A nanobody against a CAP-Gly domain-containing protein

The surface covered by this nanobody consisted mostly of loops, with a short stretch of strand, and mixed charged side chains with prolines and hydrophobic residues. It belonged to a CAP-Gly domain-containing protein from Protostomia, possibly represented here by a single domain.

Target sequence: MSGQGSKAGTLKYRGTTEFAPGDWCGVELDEPVGKNDGSVEGVRYFKCEPKFGLFAPAHKLSKSPSSRRPSTMSDPPAAWICP

Starting nanobody: QVQLQESGGGLVQAGGSLRLSCAASGSPVSRYTNGWYRQAPGKQRELVAVISGTNTKYADSVKGRFTISRDNAKNTVYLQMDSLRPEDTAVYYCNADSQVDNGPDYWGQGTQVTVSS

Co-folded model of the target and the binder:
Amino acid sequence: MSGQGSKAGTLKYRGTTEFAPGDWCGVELDEPVGKNDGSVEGVRYFKCEPKFGLFAPAHKLSKSPSSRRPSTMSDPPAAWICP
Amino acid sequence: QVQLQESGGGLVQAGGSLRLSCAASGSPVSRYTNGWYRQAPGKQRELVAVISGTNTKYADSVKGRFTISRDNAKNTVYLQMDSLRPEDTAVYYCNADSQVDNGPDYWGQGTQVTVSS
Repeated sequence: MSGQGSKAGTLKYRGTTEFAPGDWCGVELDEPVGKNDGSVEGVRYFKCEPKFGLFAPAHKLSKSPSSRRPSTMSDPPAAWICP
Repeated sequence: QVQLQESGGGLVQAGGSLRLSCAASGSPVSRYTNGWYRQAPGKQRELVAVISGTNTKYADSVKGRFTISRDNAKNTVYLQMDSLRPEDTAVYYCNADSQVDNGPDYWGQGTQVTVSS
């Protein structure tokens, strides 16, 4: 997933999966440009509306360059950029 | 490879109902995010309904009138269309999209739905 800019969202899952080997991150995207609803082939990793869920290898995920510094009062969920 | 074939389209009067079917072969539909799209003359293809896992999402223009479902035993995705309006006239396409980042997506050839007033 590249070319048109990064896909931003909130990290909802980190770990192994049943659909592929390796370490994976599951992200709930801010826009409906993903692939799933937080589940893949009947296995649930997190929950979101359809087309908002996306899985990427964990080494390809990065925090948004414009991520806010943690605040002391109301930290939002960390923003993540998929490649 | 997945092959998708739509059926159930046709001519129907406004206020009527149709059920579209999307029969799949080559792989179980449950491995995909399944959707129905439509393209009216002179317009771009638009998402109508999608089902992923157990969750569904609908375009605002069809909420409360259309229902997506699937039957894994028959390997078929359905679109129940109720309270049809002339603006629902379009070619309807079913879609099976990979649930992971690098997978392929598949499309049927489409079925015409024409709603007369």

Residues are numbered sequentially along each chain, not by an antibody scheme. All structures and outcomes were computed, with each verdict resting on a score for the predicted interface and none on an experiment. Each step modified the best design so far, called the baseline. The starting nanobody could not be placed reliably on the target.

In step 1, T54D in CDR2 ranked higher than the start and became the baseline. The nanobody now had a defined position, with Asp54 just reaching target Asp37 and Arg44. Attraction between the new carboxylate and Arg44 may have helped, although such light contact explained little.

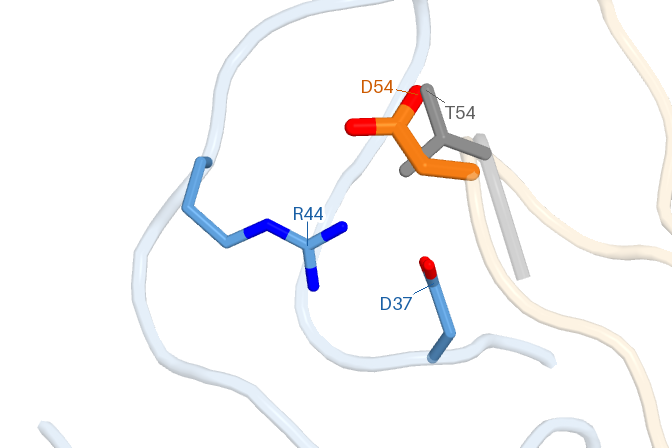
T54D near target Asp37 and Arg44, with the old side chain gray, the new one orange and target residues blue, as in all close-ups. In every panel, a dashed line is a polar contact in that particular model; the description keeps to bonds found in a majority of the models.

Step 2, T33G in CDR1, was far inferior by the score. Binder Thr33 had hydrogen-bonded to the backbone of target Lys35. Glycine has no hydroxyl to offer, which may explain why the placement became uncertain.

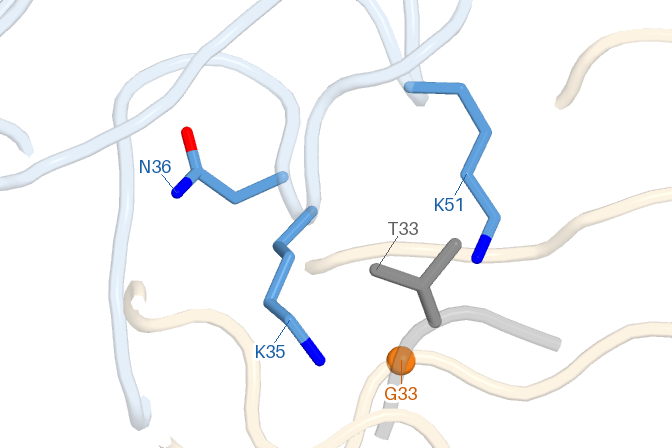
T33G with target Lys35, Asn36 and Lys51.

The predicted effect of G53K in step 3 was strongly negative. Gly53 in CDR2 had grazed target Asp37 and Ser39, and with lysine no dependable complex emerged. A lack of room plausibly outweighed any attraction to the nearby acid.

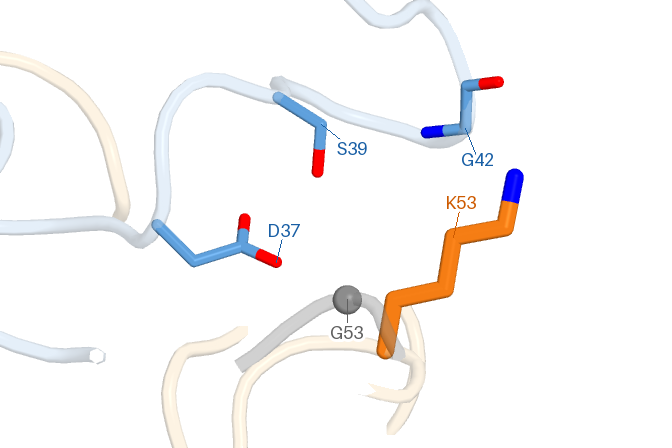
G53K overlaid on the earlier pose, with target Asp37, Ser39 and Gly42.

Step 4, V50Y+Q99Y, ranked far lower. Val50 in CDR2 had rested against target Pro50 and Lys51. Gln99 in CDR3 had lain against target Val40, hydrogen-bonding through its backbone to Asn36 and through its side chain to the Glu41 backbone. The variant had no clear placement, and this step alone could not separate the two substitutions.

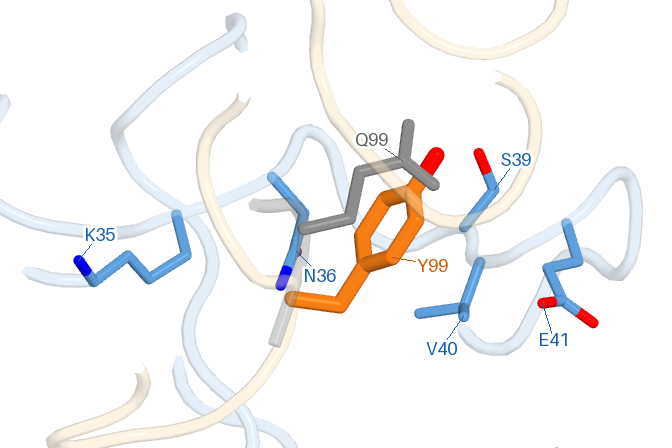
Q99Y with target Lys35, Asn36, Ser39, Val40 and Glu41.

In step 5, G53F underperformed in silico. An aromatic ring in place of the glycine beside target Asp37 and Ser39 left the pose unresolved, as lysine had. This suggested a problem of bulk or backbone geometry more than charge.

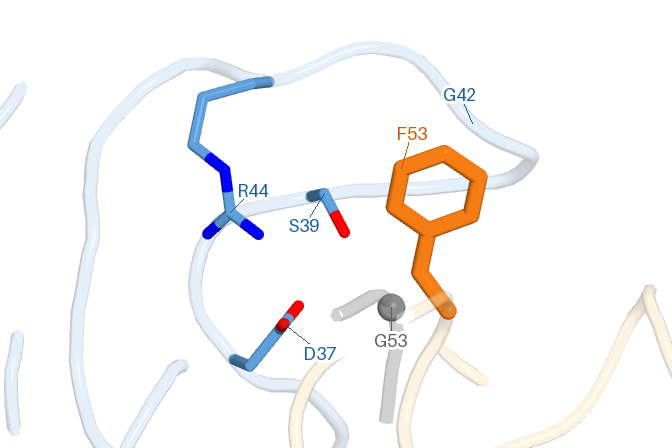
G53F with target Asp37, Ser39, Gly42 and Arg44.

Step 6 introduced S52P in CDR2 and ranked much worse. Binder Ser52 had nestled among target Asn36, Asp37 and Pro50, hydrogen-bonding to the Asp37 backbone. Proline removes the hydroxyl and constrains the loop, and either change could explain the loss of a reliable pose.

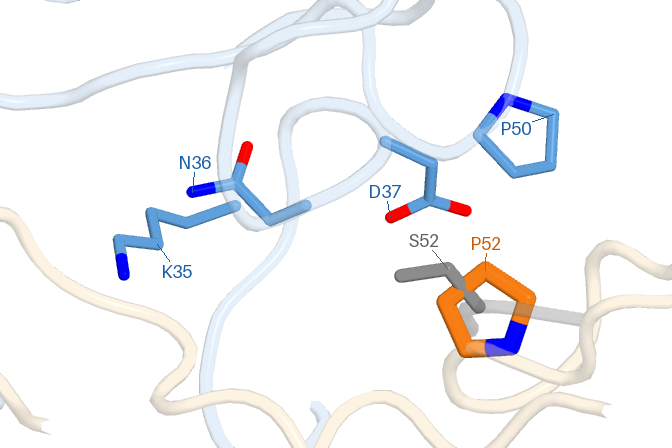
S52P with target Lys35, Asn36, Asp37 and Pro50.

V50Y alone, in step 7, was greatly inferior by the score. The compact valine had fitted against target Pro50 and Lys51, where tyrosine was probably too large. This substitution sufficed to unsettle the modelled complex, so the effect of Q99Y remained unknown.

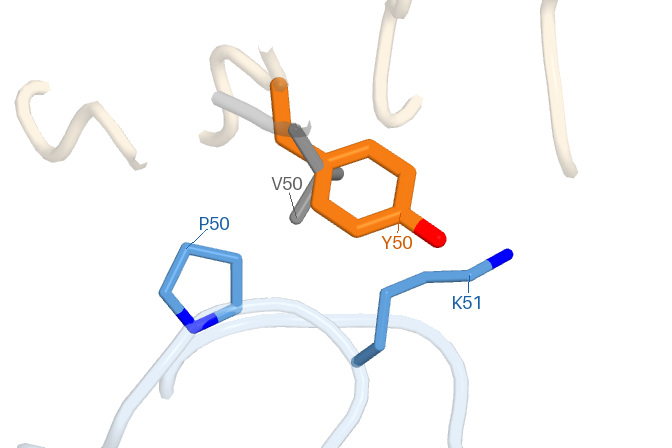
V50Y with target Pro50 and Lys51.

In step 8, S52R ranked far below the baseline. The serine's contacts with target Asn36, Asp37 and Pro50 gave way to an uncertain placement. Taken with the proline result, this suggested a need for a small hydrogen-bonding side chain.

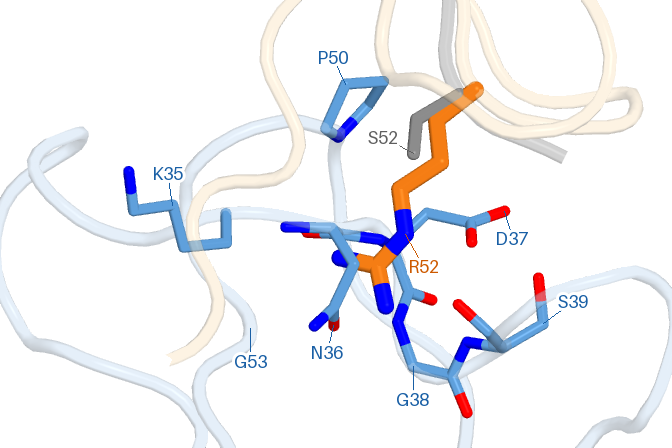
S52R overlaid on the earlier pose, with target Lys35, Asn36, Asp37, Gly38, Ser39, Pro50 and Gly53.

Step 9, D54R, had a large negative predicted effect. Reversing the charge near target Asp37 and Arg44 left no trustworthy pose, perhaps because the two arginines repelled each other. The baseline still carried only T54D.

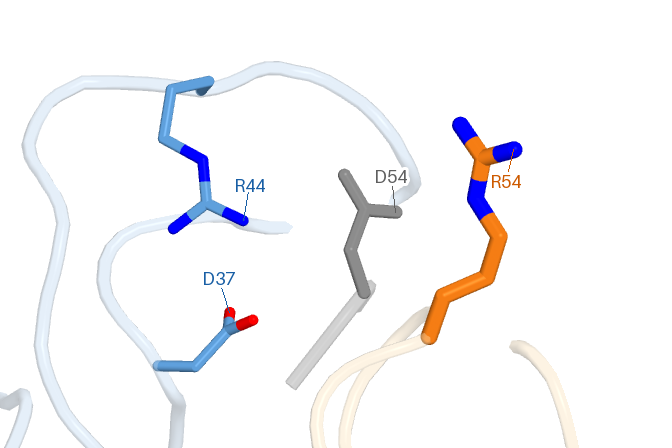
D54R with target Asp37 and Arg44.

In step 10, K57R in CDR2 outperformed the baseline in silico by a wide margin and was kept. Lysine had leaned on target Pro50 and Phe52. Arginine retained both, reached target Pro32 and Glu49, and hydrogen-bonded to the Pro50 backbone. Its broad, flat guanidinium group probably suited a site offering both packing and a carbonyl acceptor. Elsewhere, binder Asp101 gained a backbone hydrogen bond to target Lys35 and lost contact with target Leu54.

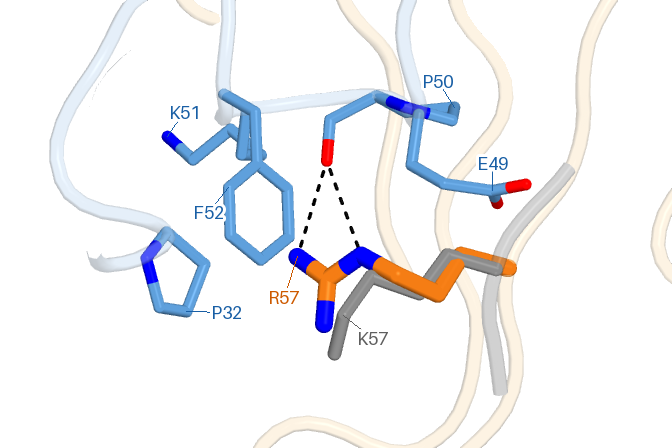
K57R with target Pro32, Glu49, Pro50, Lys51 and Phe52.

Step 11, Q99S+V100Y in CDR3, ranked much lower. Ser99 kept the contacts with target Asn36 and Val40 but lost the hydrogen bond to the Glu41 backbone, presumably for lack of reach. Tyr100 met target Phe19 and Val40, as valine had, but no longer Trp24. Binder Asp54 also lost a backbone hydrogen bond to target Asp37. Neither substitution could be blamed separately.

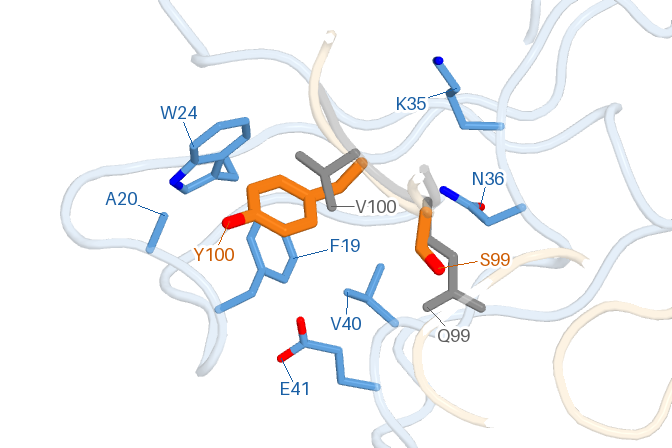
Q99S+V100Y with target Phe19, Ala20, Trp24, Lys35, Asn36, Val40 and Glu41.

N55G+D101L, in step 12, was superior by the score, and both substitutions were carried forward. In CDR2, Asn55 had hydrogen-bonded to target Asp37 and rested on Pro50, whereas glycine only brushed these and Lys47. Neighbouring binder Asp54 gained a salt bridge to target Lys47, though it also came close to the like charge of Asp37. In CDR3, Leu101 exchanged the backbone hydrogen bond to target Lys35 for packing against target Leu54. A more pliable CDR2, the hydrophobic contact, or both may have supplied the gain.

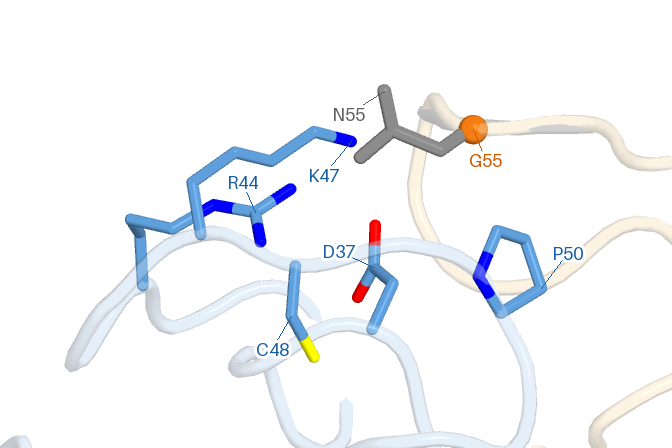
N55G with target Asp37, Arg44, Lys47, Cys48 and Pro50.

Step 13, G53R+L101W, underperformed severely in silico. Arg53 hydrogen-bonded to the backbone of target Gly42 but sat near the positive Arg44. Trp101 left target Leu54 for Trp24, Phe55, Ala56, Pro57 and Lys60. Binder Ser52 and Gly103 gained hydrogen bonds to target Asp37 and Lys35, respectively. However, CDR2 lost the packing of Ser52 on target Asn36, the salt bridge from Asp54 to target Lys47 and the hydrogen bond from Arg57 to target Pro50. These losses may have outweighed the new contacts, though each substitution's share was unclear.

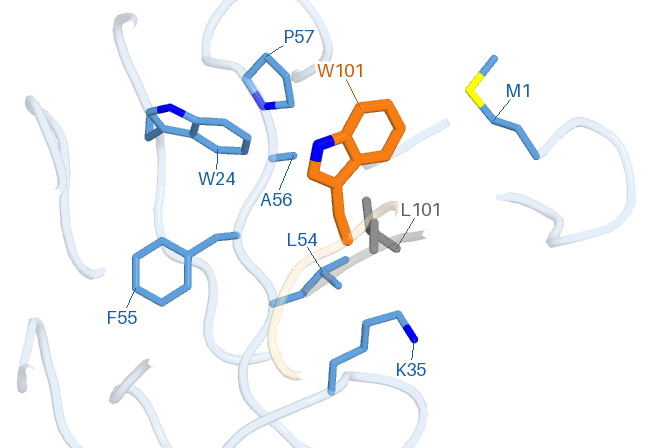
L101W with target Met1, Trp24, Lys35, Leu54, Phe55, Ala56 and Pro57.

In step 14, G53R+D54N ranked far worse. Binder Asp54 had formed salt bridges with target Arg44 and Lys47, which neutral asparagine cannot make, while arginine added bulk where glycine had skimmed target Asp37 and Ser39. Either change could have caused the uncertain placement that followed.

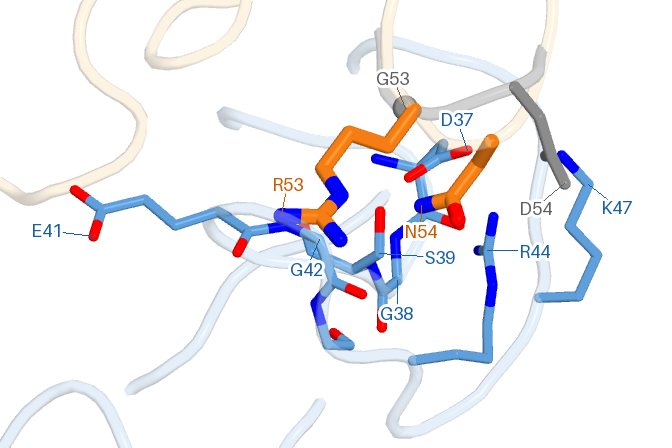
G53R+D54N overlaid on the earlier pose, with target Asp37, Gly38, Ser39, Glu41, Gly42, Val43, Arg44 and Lys47.

The predicted effect of G53Y in step 15 was sharply negative. As with phenylalanine, a ring beside target Asp37 and Ser39 gave no reliable complex, strengthening the inference that this turn needed glycine's small size or flexibility.

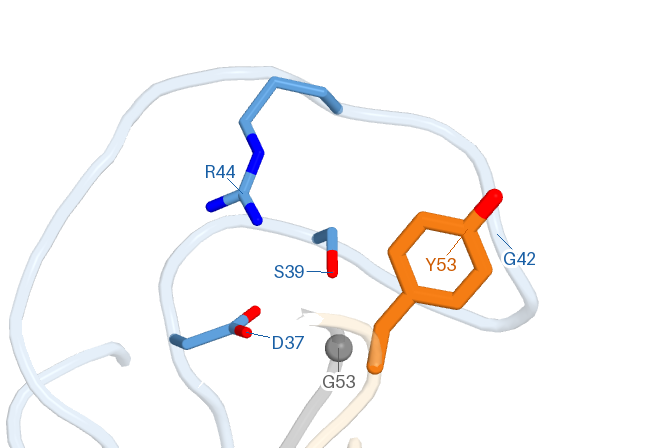
G53Y with target Asp37, Ser39, Gly42 and Arg44.

Step 16, T56H in CDR2, ranked about level with the baseline and was not adopted. Both side chains made only glancing contact with target Glu49 and Pro50, consistent with a position at the rim of the interface.

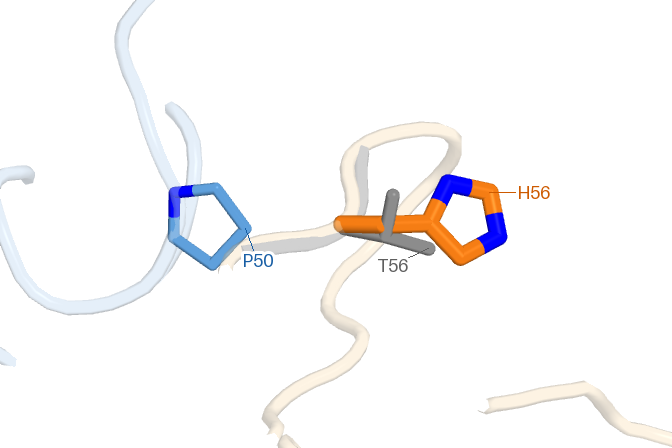
T56H with target Pro50.

In step 17, S98Y in CDR3 was far inferior by the score. Serine had scarcely reached target Lys35. Tyrosine formed a hydrogen bond to target Glu41, but binder Leu101 lost its contact with target Leu54. Accommodating the ring may have shifted the loop at a cost the new bond did not repay.

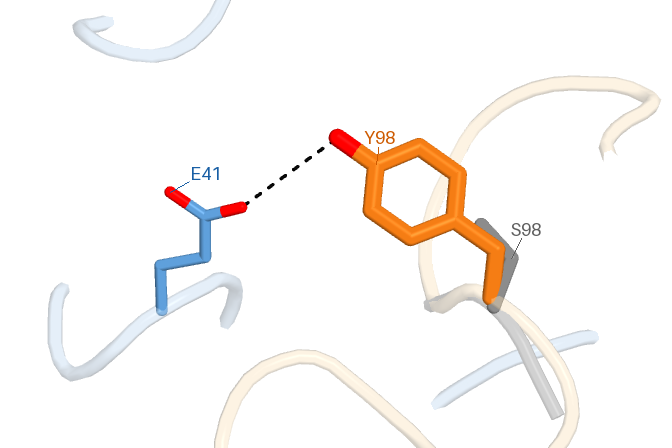
S98Y with target Glu41.

The best design overall was the one from step 12, carrying T54D+N55G+K57R+D101L. It ranked far higher than the start, and its interface was predicted with confidence.

Final nanobody: QVQLQESGGGLVQAGGSLRLSCAASGSPVSRYTNGWYRQAPGKQRELVAVISGDGTRYADSVKGRFTISRDNAKNTVYLQMDSLRPEDTAVYYCNADSQVLNGPDYWGQGTQVTVSS

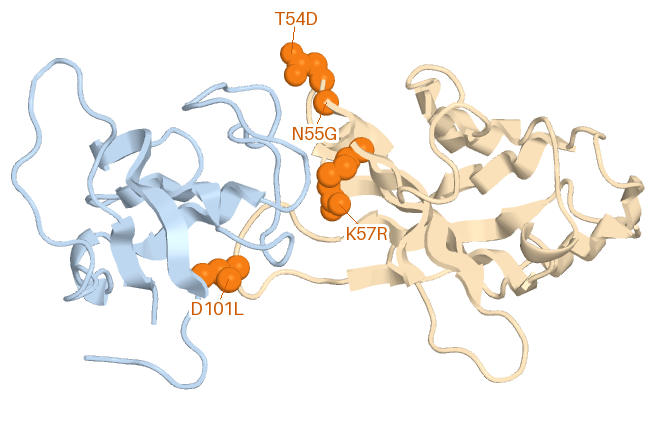
The final complex, with the target pale blue, the binder pale orange and side chains that differ from the start as orange spheres.

The predictions favored a binder that matched the charges of the target's loops and hydrogen-bonded to their backbone. Acids suited binder position 54, facing target Arg44 and Lys47, and position 97, facing target Lys35 and Lys51, while binder Arg31 paired with target Glu41. Positions 31 and 97 were never varied, so their roles rested on modelled contacts alone. Binder Thr33, Arg57 and Gln99 supplied polar groups for the target backbone at Lys35, Pro50 and Glu41, respectively, with arginine much preferred to lysine at 57. Aliphatic side chains served at binder position 50 against target Pro50 and Lys51, at 100 against target Phe19 and Val40, and at 101 against target Leu54.

The predictions also favored small CDR2 residues around target Asp37, namely Ser52, Gly53 and, less certainly, Gly55. They disfavored large side chains at binder position 53, proline or arginine at 52, tyrosine at 50 or 98, glycine at 33 and a reversed charge at 54. Aromatic residues at 99 to 101 appeared only in paired substitutions, all of which ranked far lower.